# Antibody mutations against Enhancer of rudimentary homolog

The target is Enhancer of rudimentary homolog from Oppiidae: MAQTAHTVLLVQASGLDTRQYSDYDSLNDALQGICHMYEQHLKKMFPKDTEIQYDLSQLFEYIDALTDLSLLVFKRATHSYAPQTKEWIKEKLYMLLRTDTNKSDG

The starting antibody Fv, numbered sequentially along each chain: VH: DVQLQESGPSLVKPSQTLSLTCSVTGDSKRYFIWSWIRKFPGNRLEYMGYVELSGSTNYNPSLKSRISITRDTSKNQYYLDLNSVTTEDTATYYCANGSGSYWGQGTLVTVSA VL: DIVLTQSPATLSVTPGNSVSLSCRASQSVSFRLHWYQQKSHESPRLLIKYADILESGIPSRFRGRGRGTRFRLSINSVETEDFGMYFCQQSYSDPYTFGGGTKLEIK

Backbone model:
């Protein structure tokens, strides 16, 4: 049975004034939110590109360059949020995106 | 795409500092980590260290007291300095981006009196 | 340091046959294990990243699998251009380390 878990994304790109948070209805939505954050960074850095393309290693380097990146994942059993690290997040992104590598003929 | 090319001396005397430059062209701003790797005679590879876009460095502990990796973002260049070399530092030196998708052609450095 | 042990040291194969190369880590590297090919007088070429993700431009006859401490690189229907050295490399723990390599040669 698929389980949705409310998830809070915490990001600090550099100094303390760059701390931001977002919330999502599920872990997968939060993971997609991280991808979208990186895609927005790419749009800002390369505004003339008509398509955004990247591979997993580029996403991971971006994540590693952030001062902090964490998820707080709701746990129904304890009615609390479990904190998850950059390495945990990268593992989940690896699992998510490897299943997406089978794009249709294009 | 990114292209990398190493430059520097091919012969260095023992006790001197080995200094190499990695010149990067192309779309380099997509990549945050730049690395130095060397290959010894006998096909053994050693990851020497890397520098991040922020300037933060990570060095192989076997080289920590002798190695420095620096960058000049205005020239899009990355530098390796290896102090107090011995003949055991004879190797082909490569620069690469952090993921290893792009490598320079390599430069053989011989340490000999 | 995490030691990566590659086996066999040398693998002889007739073109058209398939092979599998092994890399064993002295402790878990999770999924952060990568495969390189290096031919004589060339730079290393990334084949597989993160255990099982094919690098762009690499033929689909190359396939990686594994997680933790045990990893394999498969080459289906070896072509003459595939002969050379193969190295695994981990990026899980500093310092990053390479395996000792497997030489793939014509039988």
């Amino acid at each position: 049975m698929a389980q949705t878990a409310h998830t809070v994304l915490l990001v600090q790109a550099s100094g303390l004034d760059t701390r931001q948070y977002s919330d999502y209805d599920s872990l997968n939505d939060a993971l997609q939110g991280i991808c979208h954050m990186y895609e927005q960074h790419l749009k800002k850095m390369f505004p003339k590109d008509t398509e955004i393309q990247y591979d997993l290693s580029q996403l991971f380097e971006y994540i590693d360059a952030l001062t902090d990146l964490s998820l707080l994942v709701f746990k129904r059993a304890t009615h609390s949020y479990a904190p998850q690290t950059k390495e945990w997040i990268k593992e989940k992104l690896y699992m998510l995106l490897r299943t997406d590598t089978n794009k249709s003929d294009g | 795409d990114v292209q990398l090319q190493e430059s520097g001396p091919s012969l260095v005397k023992p006790s001197q500092t080995l200094s190499l430059t990695c010149s990067v062209t192309g779309d380099s701003k997509r990549y945050f980590i730049w690395s130095w790797i060397r290959k010894f005679p006998g096909n053994r590879l050693e990851y020497m260290g890397y520098v991040e876009l922020s300037g933060s460095t990570n060095y192989n502990p076997s080289l920590k007291s002798r190695i420095s990796i620096t960058r000049d973002t205005s020239k899009n260049q990355y530098y390796l300095d290896l102090n107090s070399v011995t003949t055991e530092d004879t190797a082909t030196y490569y620069c690469a981006n952090g993921s290893g998708s792009y490598w320079g052609q390599g430069t053989l450095v011989t340490v000999s009196a | 340091d995490i030691v990566l042990t590659q086996s066999p040291a040398t693998l002889s194969v007739t073109p058209g046959n398939s092979v599998s190369l092994s890399c064993r880590a002295s402790q878990s590297v999770s999924f952060r294990l990568h495969w390189y090919q290096q031919k004589s007088h060339e730079s290393p070429r990334l084949l597989i990243k993160y255990a099982d993700i094919l690098e762009s431009g690499i033929p689909s006859r190359f396939r990686g699998r594994g997680r933790g401490t045990r990893f394999r690189l498969s080459i289906n229907s070896v072509e003459t251009e595939d002969f050379g050295m193969y190295f695994c490399q981990q990026s899980y723990s500093d310092p990053y380390t390479f395996g000792g390599g497997t030489k793939l040669e014509i039988k």

All structures and binding effects here are a model's predictions, presumably reasonable but not measured.

## The light-chain loops

The first mutant changes Y to K at position L:92 (H: and L: mark the antibody's heavy and light chains; target residues have no prefix). Predicted binding is essentially unchanged. Neither side chain in this CDR-L3 position keeps steady contact with the target, so the starting design remains the parent, the best design so far.

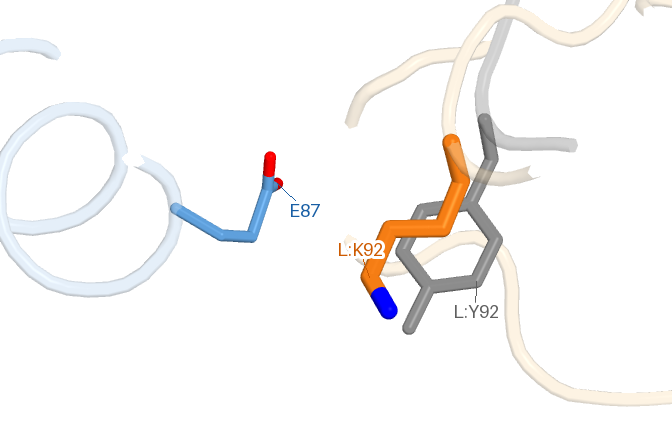
Y to K at L:92 near E87, with the old side chain gray, the new one orange and target residues blue. Here and below, any dashes link polar atoms that lie close in one sampled model; a bond that most other predictions lack is treated as absent in the text.

Changing I to K at position L:53 makes binding far less likely, by the model. The isoleucine in CDR-L2 rests against Y94, while the mutant has no reliable placement on the target. A positive charge may be poorly tolerated beside this ring and the nearby R98.

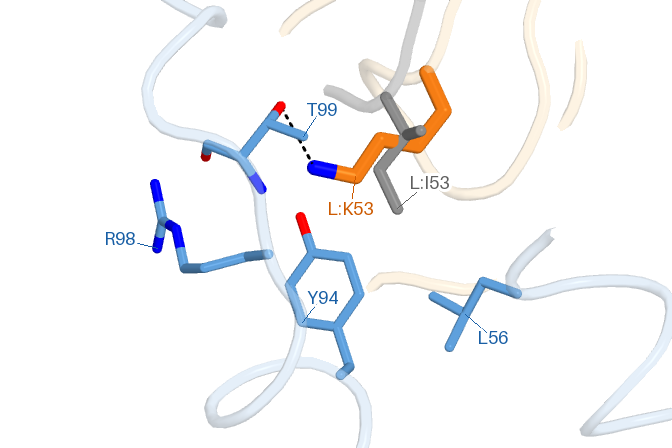
I to K at L:53, with L56, Y94, R98 and T99.

With I to L at position L:53, the prediction stays about level. Leucine keeps the Y94 contact and also reaches L56. Either branched hydrocarbon seems to suit the site, and the parent keeps isoleucine.

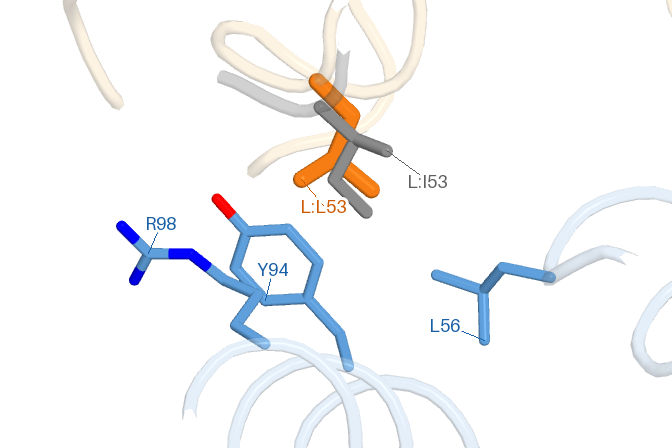
I to L at L:53, with L56, Y94 and R98.

## The edges of the interface

The next mutant combines D to V at position H:27 with E to D at position L:55, and comes out behind in the prediction. H:D27 only grazes F46, and valine makes no lasting contact. Shortening L:E55 still leaves a negative charge near target D55. These small differences do not clearly explain the loss.

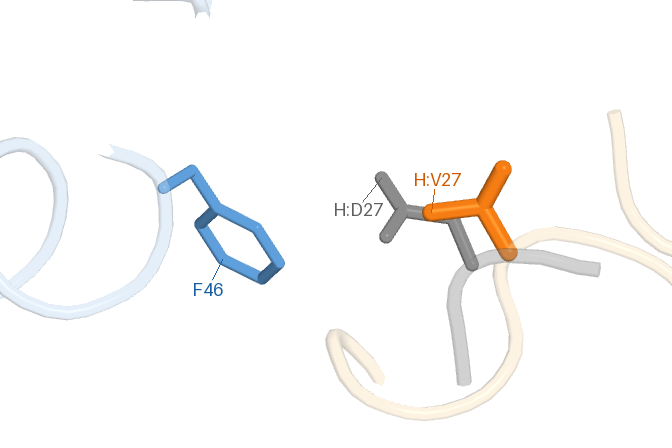
D to V at H:27, with F46.

Replacing E with L at position H:52 is predicted to strengthen binding. The CDR-H2 glutamate has no stable partner, whereas leucine lies against A65, and H:I33 gains a backbone hydrogen bond to E61. A nonpolar side chain plausibly suits alanine's methyl group better than an acid does, especially with D64 close by. This mutant becomes the parent.

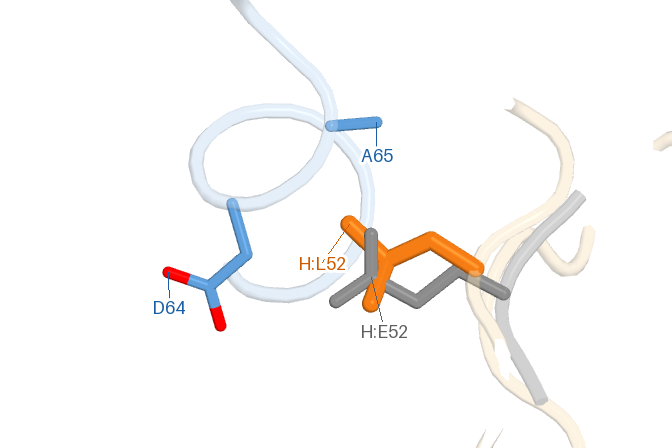
E to L at H:52, with D64 and A65.

## Around F60 and Y94

Changing Y to G at position L:50 is computed to be strongly unfavorable. The tyrosine fits against L56, S57, F60 and Y94, while glycine offers only a backbone hydrogen bond to Y94. The antibody shifts, and H:I33 loses its bond to E61. The ring probably seats the antibody on this largely hydrophobic patch.

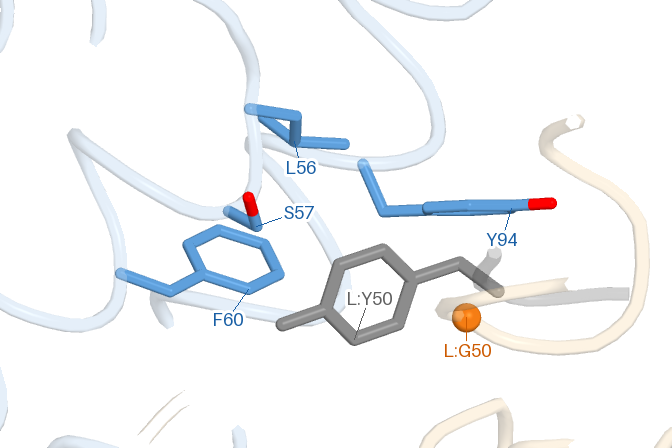
Y to G at L:50, with L56, S57, F60 and Y94.

Pairing S to Y at position H:99 with Y to S at position L:50 reduces predicted binding. H:Y99 trades serine's backbone hydrogen bond to E61 for packing against S57, F60 and E61 and a hydrogen bond to D64. L:S50, however, merely brushes F60 and Y94. The new ring apparently cannot make up for the missing one, though either mutation could contribute to the loss.

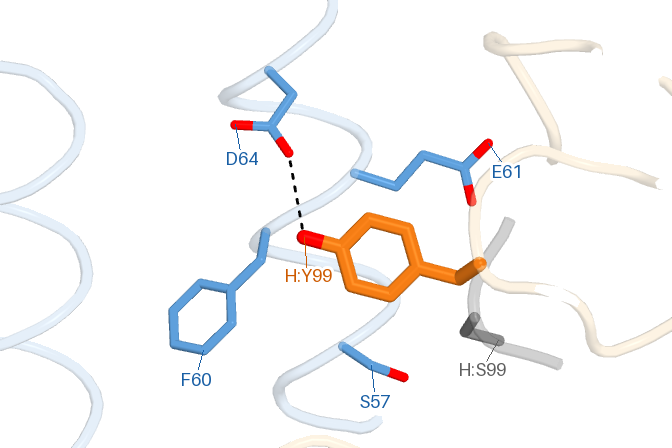
S to Y at H:99, with S57, F60, E61 and D64.

## CDR-H1 and its neighbors

With Y to L at position H:31, the antibody is less likely to bind, by the model. Tyrosine both leans on Q58 and hydrogen-bonds to it, while leucine hardly reaches E61. H:R30 finds new contacts but gives up its salt bridge to D49. Hydrophobic bulk alone seems insufficient here.

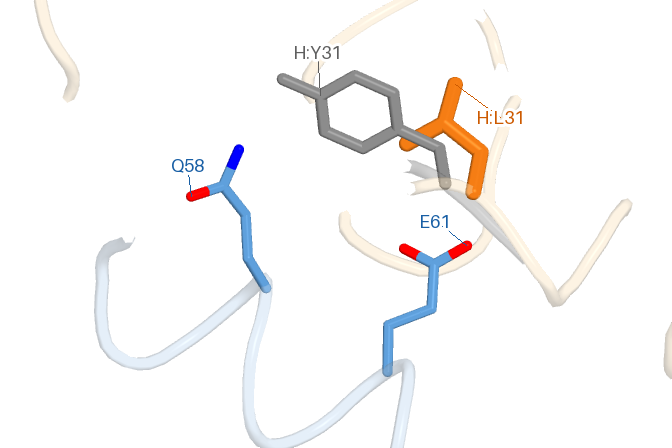
Y to L at H:31, with Q58 and E61.

Changing Y to S at position H:31 also comes out behind in the prediction. Serine has a hydroxyl but only skims E61, and H:R30 takes over the hydrogen bonding to Q58. Together, these mutants suggest that the position needs tyrosine's combination of reach, flat surface and polar tip.

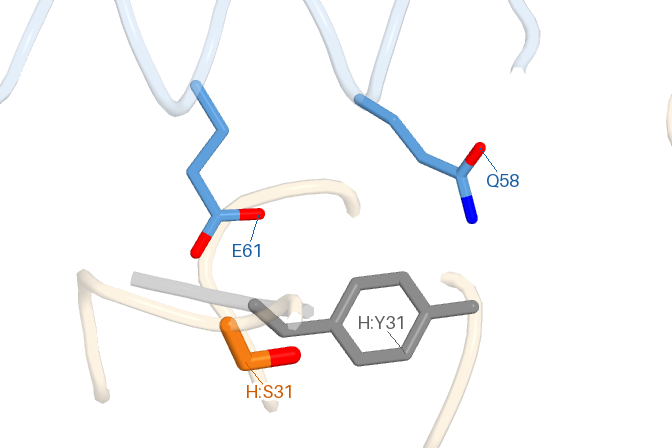
Y to S at H:31, with Q58 and E61.

Combining I to P at position H:33 with S to A at position H:99 is predicted to weaken binding greatly. Both parent residues make backbone hydrogen bonds to E61, and the model cannot place the mutant with confidence. Proline lacks a backbone NH and restricts loop shape, making it a plausible cause, but neither mutation is tested alone.

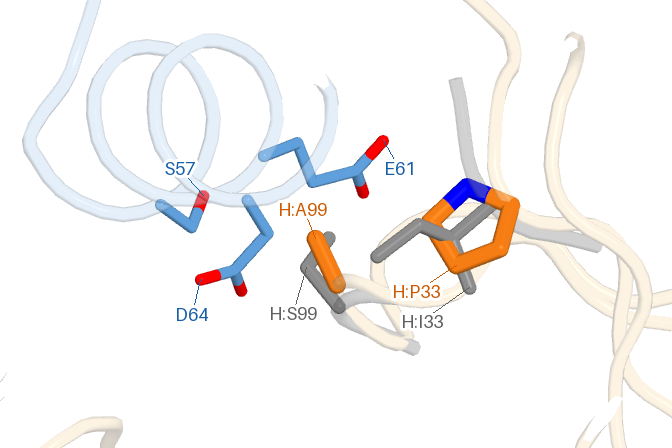
I to P at H:33 and S to A at H:99, laid onto the parent's pose, with S57, E61 and D64.

The next mutant has F to Y at position H:32 and Y to K at position L:92, and predicted binding is improved. H:Y32 preserves phenylalanine's contacts with E61, Y62 and A65, while its hydroxyl adds a hydrogen bond to H41. H:N97 also gains a bond to E61. L:K92 scarcely touches E91 and was neutral alone in the starting design, so H:Y32 is the likelier source of the gain. Both mutations enter the parent.

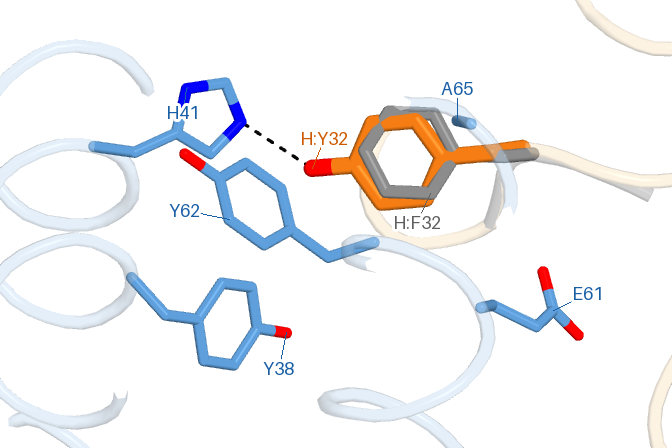
F to Y at H:32, with Y38, H41, E61, Y62 and A65.

## The contacts with Q58, Y94 and R98

Together, Y to S at position H:31 and D to E at position L:52 are computed to be unfavorable. Serine gives up tyrosine's packing against Q58 and E61. The longer acid at L:52 keeps the salt bridge to R98 but loses the hydrogen bond to Y94. Since H:S31 already fared worse alone, the glutamate's share is uncertain.

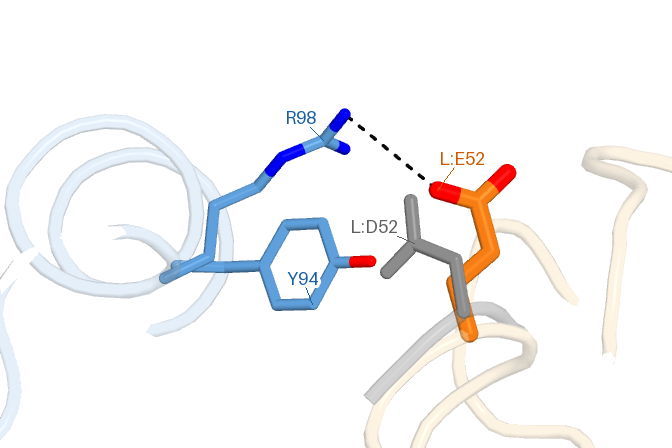
D to E at L:52, with Y94 and R98.

Changing Y to G at position H:31 falls far behind in the prediction. The side chain that covers Q58 and E61 is gone, and no dependable binding arrangement emerges. Glycine may also loosen CDR-H1, which could explain why it costs more than leucine or serine.

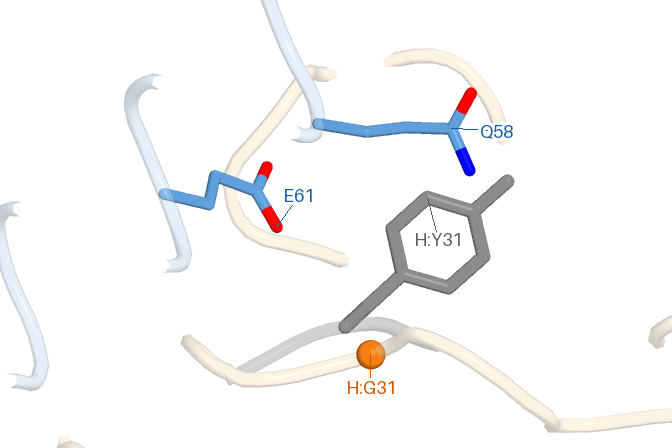
Y to G at H:31, with Q58 and E61.

A mutant with F to M at position L:31 and D to E at position L:52 is less likely to bind, by the model. Phenylalanine contacts F60, K90, E91 and Y94, whereas flexible methionine retains only E91 and Y94. L:E52 again holds R98 but misses the Y94 hydrogen bond. Either lost interaction could matter.

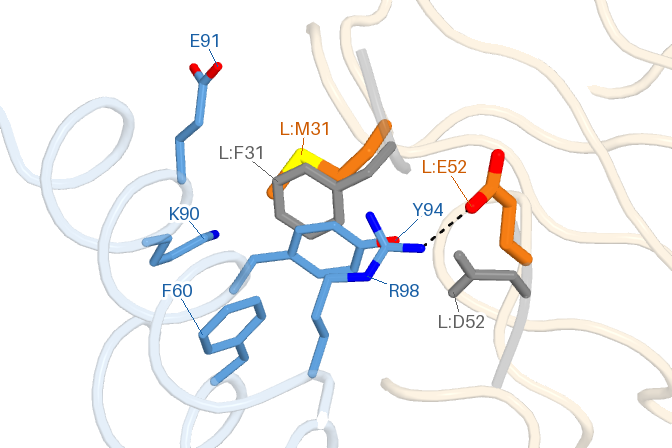
F to M at L:31 and D to E at L:52, with F60, K90, E91, Y94 and R98.

## CDR-H3 beside E61 and D64

Changing G to Y at position H:98 comes out ahead in the prediction. Glycine offers only a backbone hydrogen bond to E61, while tyrosine lies along E61 and D64 and hydrogen-bonds to D64. H:I33 now touches D64 too, although H:N97 loses its bond to E61. The ring probably fills unused space against the target helix, and this mutant becomes the parent.

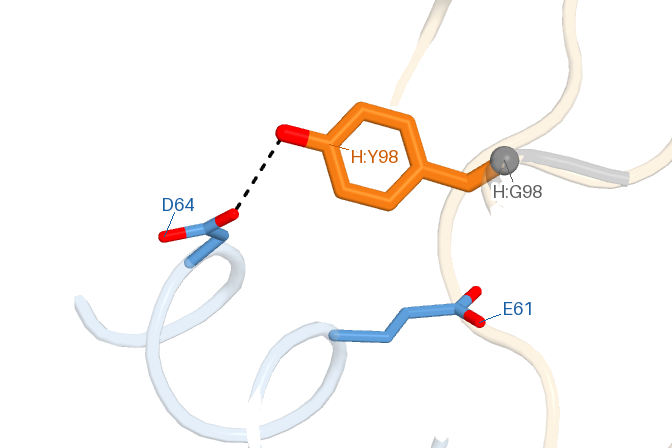
G to Y at H:98, with E61 and D64.

With Y to H at position H:98, predicted binding is reduced. Histidine makes only glancing contact with E61 and D64 and loses the hydrogen bond. Its smaller ring seems too short to replace tyrosine.

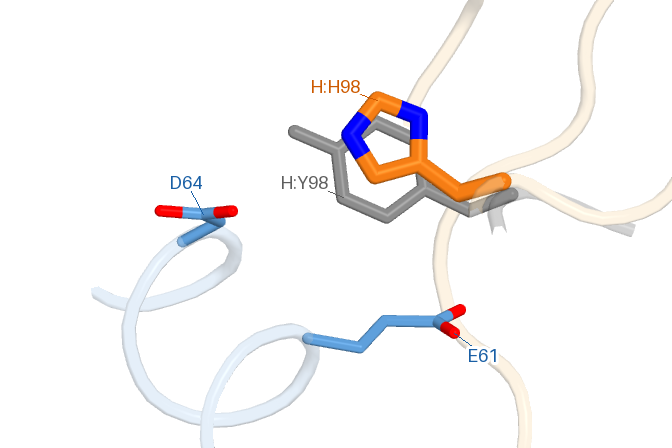
Y to H at H:98, with E61 and D64.

Replacing Y with R at position H:98 is predicted to weaken binding. Arginine touches D64 and forms a salt bridge with it, but no longer covers E61. H:Y31 also loses its contacts with Q58 and E61. Even beside these acids, fit appears to matter more than opposite charge.

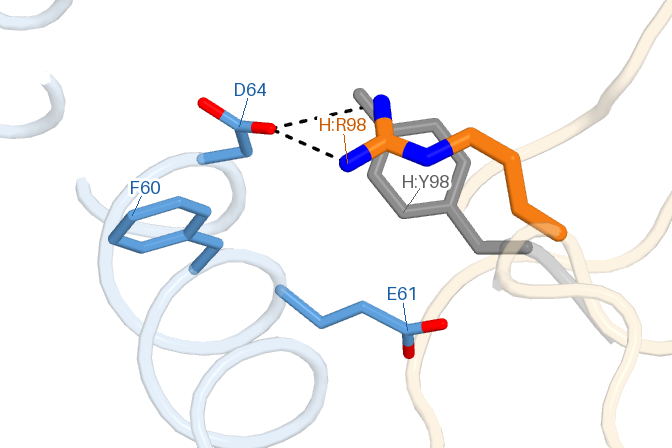
Y to R at H:98, with F60, E61 and D64.

On its own, S to Y at position H:99 is computed to be unfavorable. Serine in this parent just brushes S57, while tyrosine meets S57, F60 and E61 and hydrogen-bonds to D64. The added contacts do not explain the loss. Crowding is possible, and the earlier mutant carrying H:Y99 also fell behind.

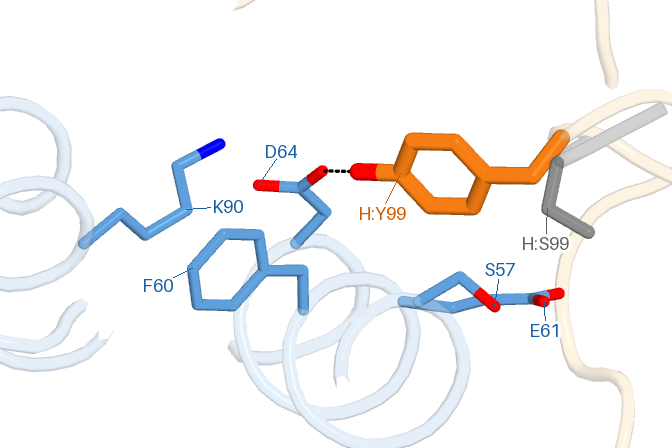
S to Y at H:99, with S57, F60, E61, D64 and K90.

## What the target wants

The best design carries H:Y32, H:L52, H:Y98 and L:K92. It comes out far ahead of the start in the prediction, with a confidently modelled interface.

Its sequence is: VH: DVQLQESGPSLVKPSQTLSLTCSVTGDSKRYYIWSWIRKFPGNRLEYMGYVLLSGSTNYNPSLKSRISITRDTSKNQYYLDLNSVTTEDTATYYCANYSGSYWGQGTLVTVSA VL: DIVLTQSPATLSVTPGNSVSLSCRASQSVSFRLHWYQQKSHESPRLLIKYADILESGIPSRFRGRGRGTRFRLSINSVETEDFGMYFCQQSKSDPYTFGGGTKLEIK

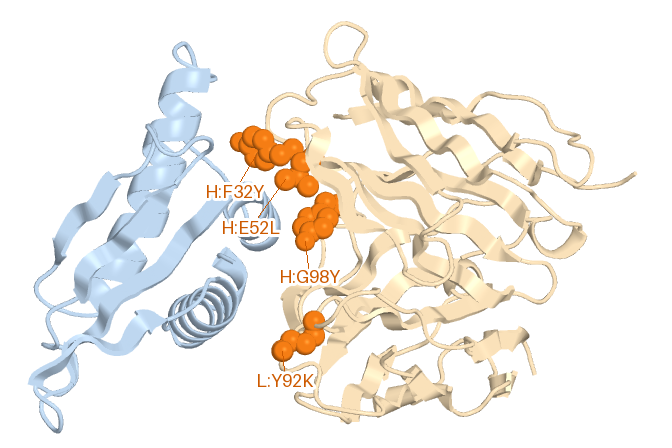
The final complex, with the target pale blue, the binder pale orange and side chains that differ from the start as orange spheres.

The predictions favor a heavy chain that covers the helix running from Q58 to A65. This calls for tyrosines that both pack and hydrogen-bond: H:Y31 bonding to Q58, H:Y32 to H41 and H:Y98 to D64. Nonpolar H:L52 suits A65, and the backbone at H:32 and H:33 holds E61.

On the light chain, they favor the aromatic rings of L:Y50 and probably L:F31 against F60 and Y94, with isoleucine or leucine at L:53. L:D52 engages both Y94 and R98, although its advantage over glutamate is never isolated. L:92 accepts tyrosine or lysine.

They argue against shrinking H:Y31 or L:Y50, placing lysine at L:53, swapping H:Y98 for histidine or arginine, and enlarging H:S99 to tyrosine. Proline at H:33 is also suspect. An extra contact or salt bridge does not by itself improve predicted binding.